The surface that this nanobody came to cover on its target, a VOC domain-containing protein from the Terrabacteria group, was made of several strands and their neighbouring loops, with hydrophobic side chains lying among acidic and basic ones. All structures and binding effects described here were predicted by computer, and none was measured.

Target sequence: MIKGINHIGMAVKSIDETLGLLSGIFGAKEIGRKAFPDIGQTSCLVVIGDSKYELMEPLGSEGIVPKFLAKNGEGFHHISLVSNDLDADCANLESHGVKIIARAGTTAFTHPKTTGGIVYEIEEIKG

Starting nanobody: QVQLVESGGGLVQAGGSLRLSCAASGLTISYYTMGWFRQAPGKEREFVAAISRGGSTYYADSVKGRFTISRDNSKNTQYLQMNSLKPEDTAVYYCAADPWDSFPSMKNAQYWGQGTQVTVSS

In silico complex, binder last:
């Protein structure tokens, strides 16, 4: 069962510049930062009120973030949803014609052509 | 600046109870997976309990049914209620916090406390 929004992913050119802007206008606060060289990005988790956001900047020239920036510029990349049963939720998505394009461990991603142009990340958090 | 400060440790006889607290400053615990680890002398640090941002709880098999993890977001504090204590529970207990939801393997959590000693005598 989908339990709600985990975070909203944003592709950005610079975490520090975007964080500076969002901190100044909305009081955004950084809560963690980590490099993911295997997928070519650095991610920064920020909170604004009760909402969590993942700012993703390029780490090198490869990966989804540089490709997204080249095609779209900075913007929203994905919505992350909390699942308490990833297998059941993915089976339900597939039964409605949704294509799962990546699945690893506790996460799955939907193909945006099957979800109205929007990428959904489904992350399993048991409970 | 993030600080996790454990308290409530001490000496207790086998079969007794203790309640550990971990007060956080510089972070808001409701945005983190919170956990407890313990380390006996000469041993590796081992997982004890965790509570997800959604409130789901997880326990090592050795403490399940005896220990209860909880949190109070209004006090920015998590707790470990330890009942039916055994000499094997003797260790330094560490509070941990991780924003990346690394369940159940929080051994690489981003923030750690300094620890509190729990000693269970027979």

Residues were numbered sequentially along each chain, without an antibody numbering scheme. Each variant was made from, and compared with, the best design up to that point, called the parent sequence. The first parent sequence had no reliably predicted position on the target.

## Variant 1: positions 31, 58 and 99

The replacements p.Tyr31Lys, p.Tyr58Lys and p.Pro99Tyr altered CDR1, CDR2 and CDR3 respectively, at residues with no known target partners. The variant ranked lower. With two more positive charges and a new aromatic ring, it still lacked a dependable binding position.

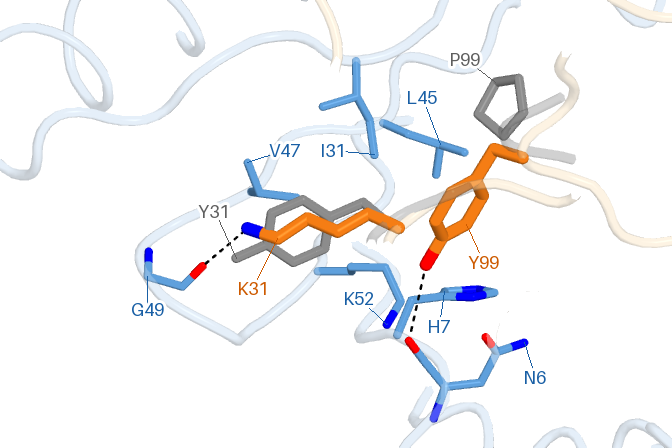
The replacements p.Pro99Tyr and p.Tyr31Lys are shown with old side chains in gray, new ones in orange and target residues, including Ile31, Leu45, Val47 and Lys52, in blue. Throughout, dashed lines are the polar contacts of just the one model drawn; the text goes by what most predictions agree on, which may be fewer bonds.

## Variant 2: positions 100 and 110

In CDR3, p.Trp100Gly removed a large ring and p.Gln110His swapped an amide for an imidazole. Neither original residue had assignable contacts. The pair ranked below the parent sequence, and the docking remained too uncertain to show why.

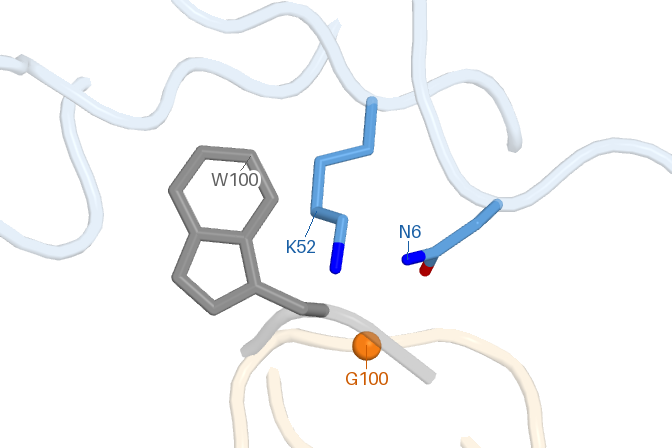
The replacement p.Trp100Gly is shown with target Asn6 and Lys52, the old binder laid onto the new pose.

## Variant 3: positions 31 and 53

Acidic side chains entered CDR1 and CDR2 through p.Tyr31Asp and p.Arg53Asp, where the old contacts were unknown. A lower ranking followed. The more negative binder found no clear placement either.

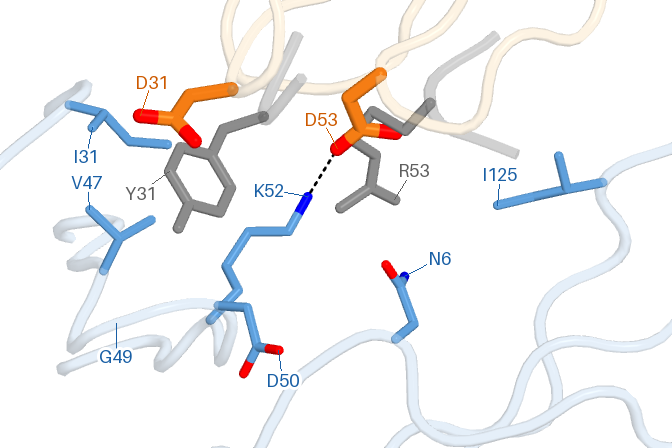
The replacements p.Tyr31Asp and p.Arg53Asp are shown with target residues including Asn6, Val47, Asp50 and Lys52.

## Variant 4: positions 32 and 53

Two large side chains without established partners were cut back by p.Tyr32Gly in CDR1 and p.Arg53Ser in CDR2. This variant ranked lower, and no trustworthy interface emerged to explain it.

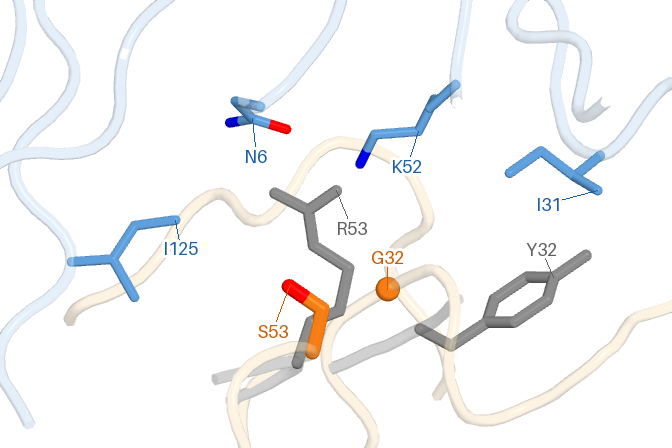
The replacements p.Arg53Ser and p.Tyr32Gly are shown with target Asn6, Ile31, Lys52 and Ile125.

## Variant 5: positions 32, 99 and 100

Here p.Tyr32Asn in CDR1 accompanied p.Pro99Gly and p.Trp100Phe in CDR3, again at residues whose contacts were undefined. The combination ranked lower. Glycine may have loosened CDR3, but the complex was too uncertain to support that idea.

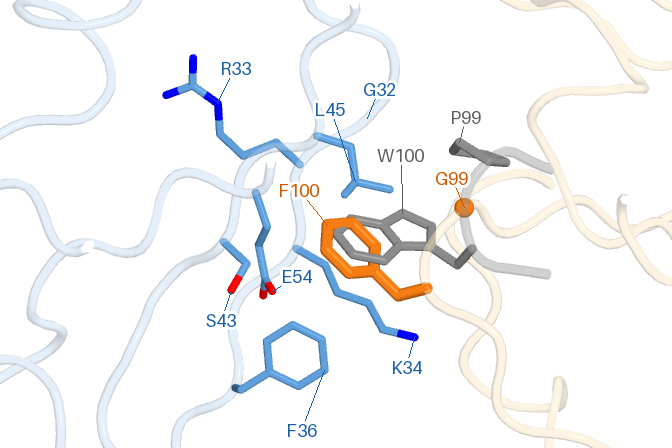
The replacements p.Trp100Phe and p.Pro99Gly are shown with target residues including Gly32, Lys34, Phe36 and Leu45.

## Variant 6: positions 56, 100 and 101

The replacement p.Ser56Glu added a negative charge to CDR2, while p.Trp100Pro and p.Asp101Ser took a ring and a charge from CDR3. What the old residues touched was unresolved. The result ranked beneath the parent sequence, with its orientation equally unsettled.

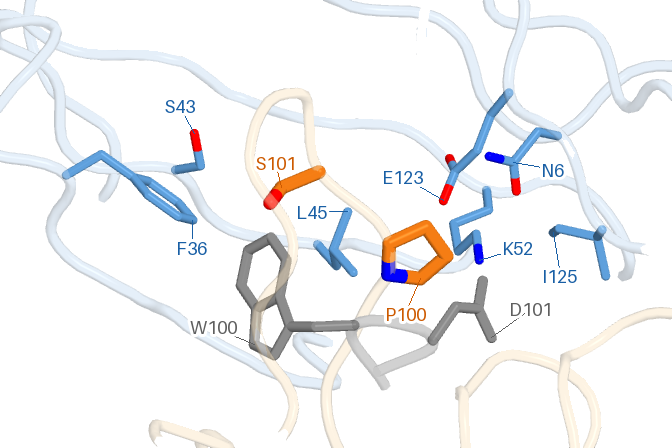
The replacements p.Trp100Pro and p.Asp101Ser are shown with target residues including Phe36, Leu45, Lys52 and Ile125.

## Variant 7: positions 58 and 99

Hydrophobic side chains came in through p.Tyr58Ile in CDR2 and p.Pro99Phe in CDR3, neither site having identifiable partners. The variant ranked lower and yielded no credible binding mode, so the starting nanobody remained the parent sequence.

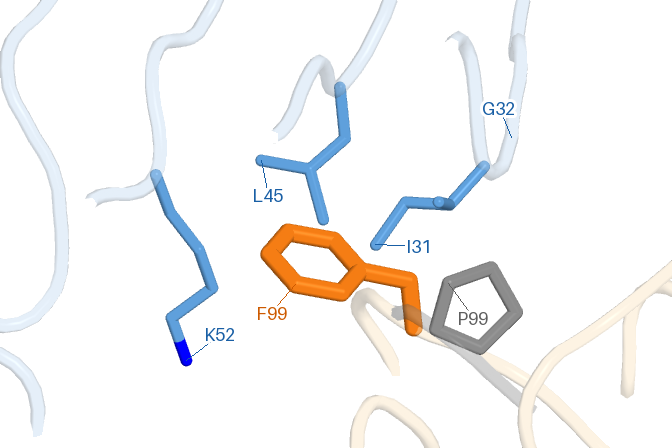
The replacement p.Pro99Phe is shown with target Ile31, Gly32, Leu45 and Lys52.

## Variant 8: positions 31 and 54

In CDR1, p.Tyr31Phe removed a hydroxyl, and in CDR2, p.Gly54Phe added a ring where there had been no side chain. Neither old residue had defined contacts. This variant ranked far higher and became the parent sequence.

A clear interface appeared. Binder Phe31 lay against target Val47 and Asp50, and its backbone hydrogen-bonded to target Lys52. Binder Phe54 rested on target Val82 and Ile125. Covering hydrophobic surface at separate sites probably fixed the orientation, although the two contributions could not be separated.

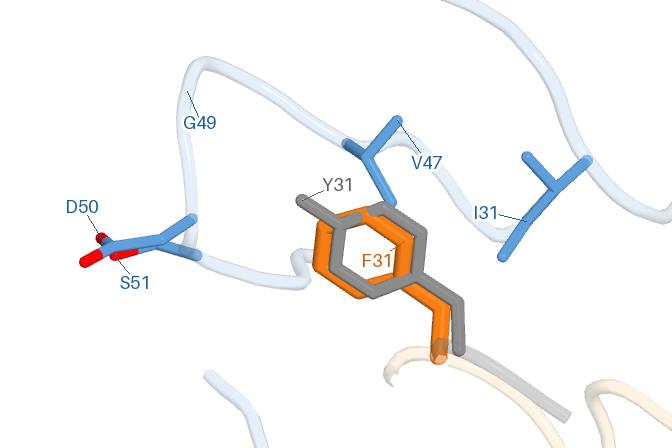
The replacement p.Tyr31Phe is shown with target residues including Ile31, Val47 and Asp50.

## Variant 9: positions 31 and 103

The replacement p.Phe31Leu changed the ring lying on target Val47 and Asp50, and p.Phe103Thr shrank a CDR3 residue that only grazed target Lys126. Together they ranked lower.

Binder Leu31 kept those neighbours but lost the backbone hydrogen bond to target Lys52, while Thr103 brushed target Ile125. Binder Tyr58 gained a hydrogen bond to the backbone of target Lys126, and Gln110 lost its own to the backbone of target Ile31. Branched leucine may have seated CDR1 less well, though it was not tested alone.

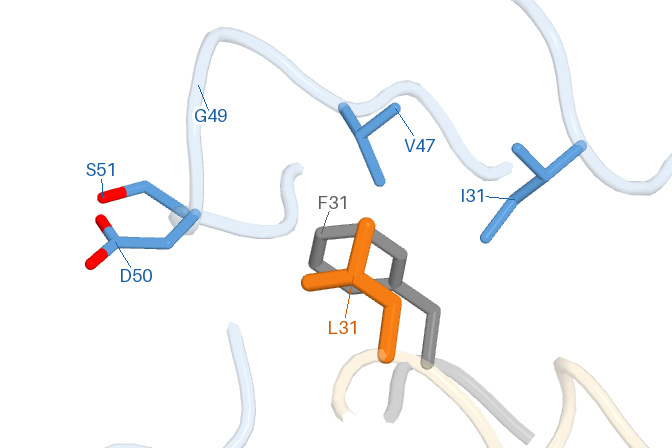
The replacement p.Phe31Leu is shown with target residues including Ile31, Val47 and Asp50.

## Variant 10: positions 53 and 110

Next came p.Arg53Lys and p.Gln110Tyr. Binder Arg53 had hydrogen-bonded to both the side chain and backbone of target Asn6, despite the nearby positive charge of target Lys52. Binder Gln110 had bonded to the backbone of target Ile31. The variant ranked far lower.

Binder Lys53 kept the side-chain bond and the charge repulsion but missed the backbone. Binder Tyr110 leaned on target Gly32 without glutamine's hydrogen bond, and Trp100 lost touch with that glycine. New contacts from binder Ser56 to the target Gly127 backbone, and from Asp101 to target Ile125, did not compensate. Arginine's branched tip and glutamine's amide probably suited the target backbone better.

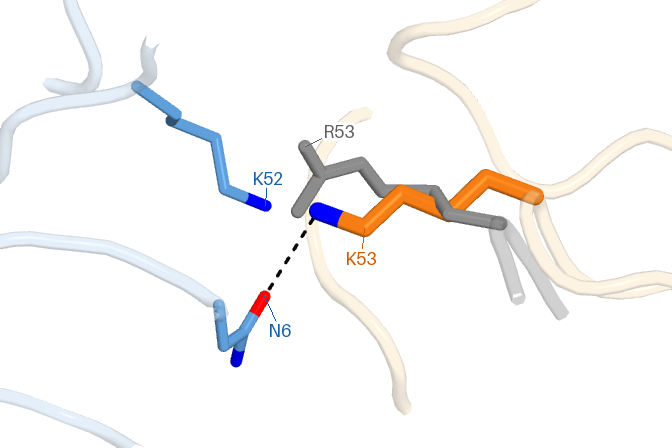
The replacement p.Arg53Lys is shown with target Asn6 and Lys52.

## Variant 11: positions 30, 58 and 108

The replacements p.Ser30Lys in CDR1, p.Tyr58Asn in CDR2 and p.Asn108Asp in CDR3 all affected residues without lasting target contacts. The trio ranked higher and was carried forward.

Binder Lys30 formed a salt bridge with target Asp50, whereas Asn58 only skimmed target Gly127 and Asp108 made no stable contact. The charge pair was the likeliest source of the gain, but no variant isolated it.

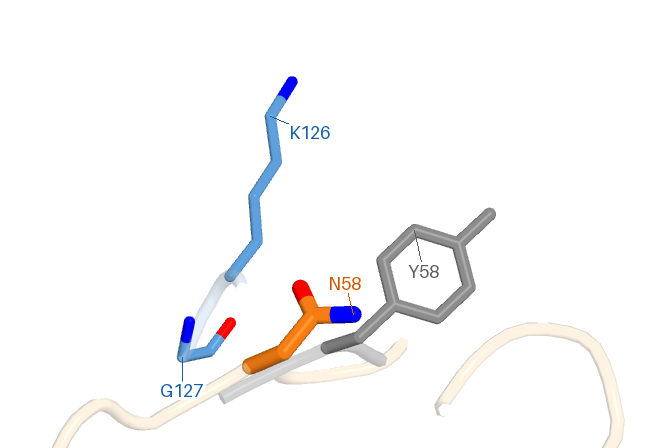
The replacement p.Tyr58Asn is shown with target Lys126 and Gly127.

## Variant 12: positions 31 and 56

With p.Phe31Met, a flexible chain replaced the ring on target Val47 and Asp50. Alongside it, p.Ser56Ala removed a hydroxyl from a residue in faint contact with target Ile125, Lys126 and Gly127. The variant ranked about level with the parent sequence, which was retained.

Binder Met31 preserved the packing and the backbone bond to target Lys52, and Ala56 settled on target Ile125. Binder Tyr32 also reached target Ile31, and Phe54 reached target Asn6. Unbranched methionine apparently fitted much as the ring had.

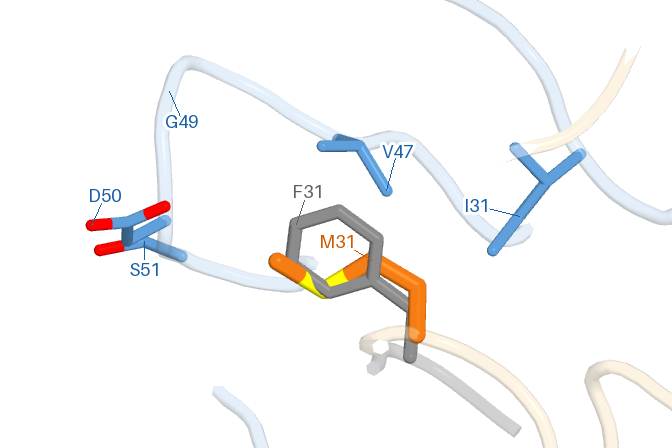
The replacement p.Phe31Met is shown with target residues including Ile31, Val47 and Asp50.

## Variant 13: positions 102 and 103

In CDR3, p.Ser102Pro changed a residue with no persistent contact, and p.Phe103Asn removed a ring that now lay on target Ile125. This pair ranked higher, giving a new parent sequence.

Binder Pro102 pressed against target Glu123, while Asn103 had no regular partner. Binder Ser56 gained a hydrogen bond to the backbone of target Ile125 and contact with target Lys126. Proline may have stiffened the loop, or losing the ring may have let CDR2 settle closer.

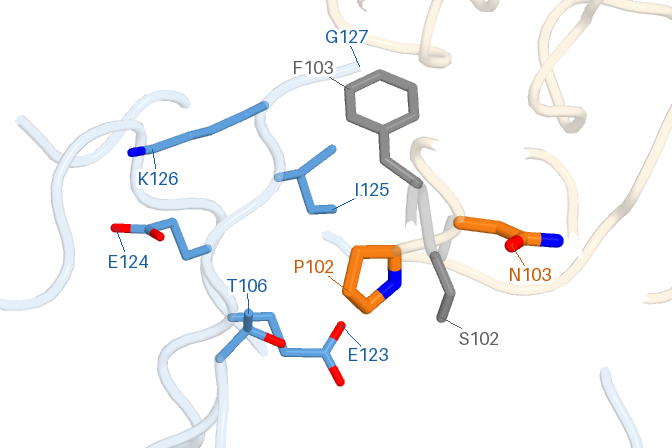
The replacements p.Ser102Pro and p.Phe103Asn are shown with target residues including Glu123, Ile125 and Lys126.

## Variant 14: positions 54 and 100

The replacement p.Phe54Tyr added a hydroxyl to the ring on target Val82 and Ile125. Its companion, p.Trp100Asp, removed the indole spanning target Gly32, Arg33, Lys34, Phe36, Ser43 and Leu45. The variant ranked far lower.

The binder could no longer be placed reliably. A small acid probably could not cover tryptophan's broad footprint, even with basic residues nearby, and the hydroxyl may also have suited its hydrophobic site poorly.

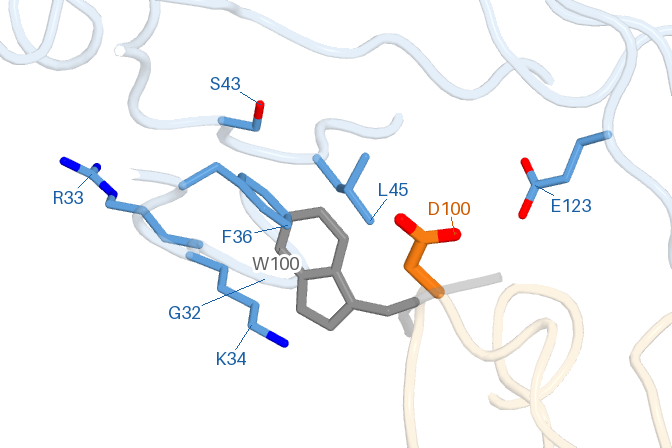
The replacement p.Trp100Asp is shown with target Gly32, Arg33, Lys34, Phe36, Ser43, Leu45 and Glu123.

## Variant 15: positions 99 and 101

The replacements p.Pro99Gly and p.Asp101Leu flanked binder Trp100. Binder Pro99 had rested on target Ile31 and Leu45, its backbone bonded to target Lys52, while Asp101 had formed a salt bridge with that lysine and touched target Ile125. The ranking fell far below that of the parent sequence.

No well-defined complex remained. Losing a rigid ring and a charge partner together probably unseated the centre of CDR3.

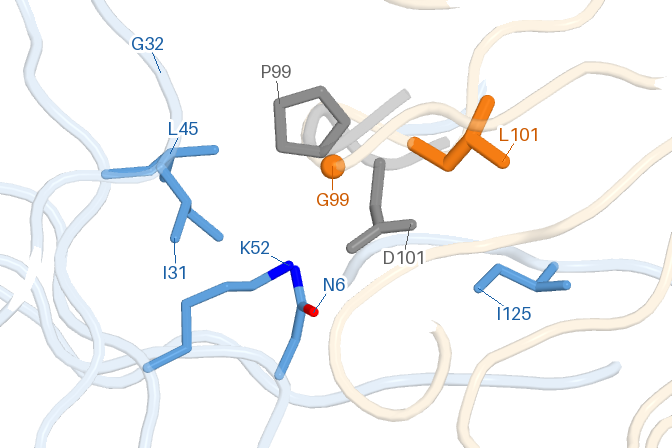
The replacements p.Pro99Gly and p.Asp101Leu are shown with target residues including Ile31, Leu45, Lys52 and Ile125.

## Variant 16: positions 32 and 99

This time p.Pro99Gly, removing the ring on target Ile31 and Leu45, was paired with p.Tyr32Phe, at a residue also touching target Ile31. The variant ranked lower.

Binder Phe32 kept its contact, while Gly99 retained only the backbone bond to target Lys52. Binder Ser56 gained contact with target Ile125 and a bond to the Lys126 backbone, but binder Asp101 slipped off Ile125. The missing proline packing probably explained the decline. Because the interface survived here, p.Asp101Leu likely contributed to the previous variant's larger fall.

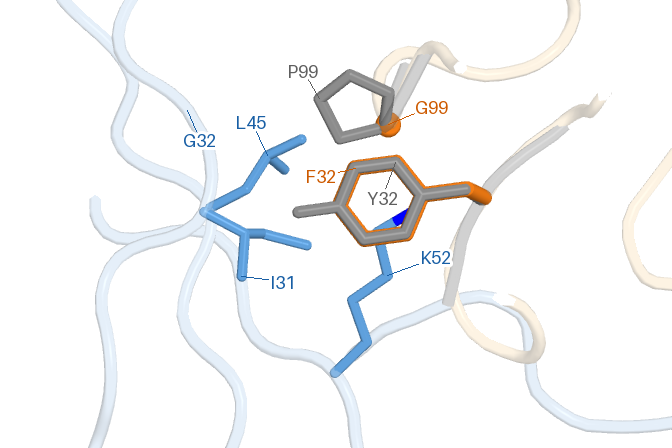
The replacements p.Pro99Gly and p.Tyr32Phe are shown with target Ile31, Gly32, Leu45 and Lys52.

## The resulting design

Variant 13 was the best overall, ranking far higher than the start and having a confidently predicted interface. It carried p.Ser30Lys, p.Tyr31Phe, p.Gly54Phe, p.Tyr58Asn, p.Ser102Pro, p.Phe103Asn and p.Asn108Asp.

Final nanobody: QVQLVESGGGLVQAGGSLRLSCAASGLTIKFYTMGWFRQAPGKEREFVAAISRFGSTNYADSVKGRFTISRDNSKNTQYLQMNSLKPEDTAVYYCAADPWDPNPSMKDAQYWGQGTQVTVSS

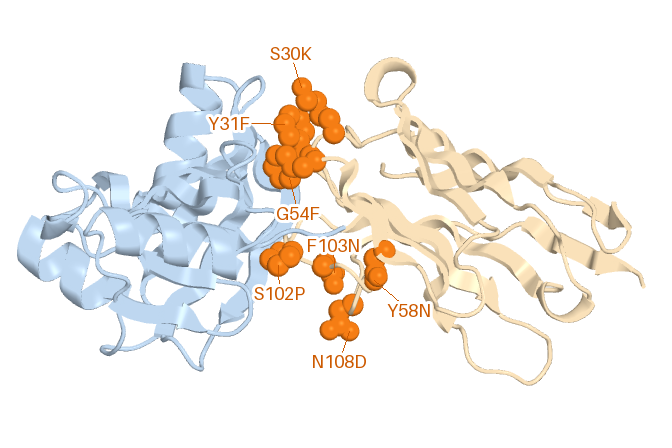
The whole final complex is shown with the target in pale blue, the binder in pale orange and side chains that differ from the start as orange spheres.

The predictions favored hydrophobic cover at several sites: phenylalanine or methionine at binder position 31 over target Val47, Phe54 over target Val82 and Ile125, Pro99 on target Ile31 and Leu45, and Trp100 across the strands around target Phe36. Binder Pro102 added contact with target Glu123.

Around these, they favored complementary charges, with binder Lys30 facing target Asp50 and binder Asp101 facing target Lys52. Binder Arg53, Ser56 and Gln110 supplied hydrogen bonds to the target backbone at Asn6, Ile125 and Ile31 respectively, although alanine was tolerated at 56 in an earlier parent sequence.

Since replacements always came in groups, the warnings applied to combinations. The predictions disfavored those that shrank binder Pro99 or Trp100, removed the charge of Asp101, put leucine at 31 or tyrosine at 54, or gave up the backbone-directed hydrogen bonds of Arg53 and Gln110.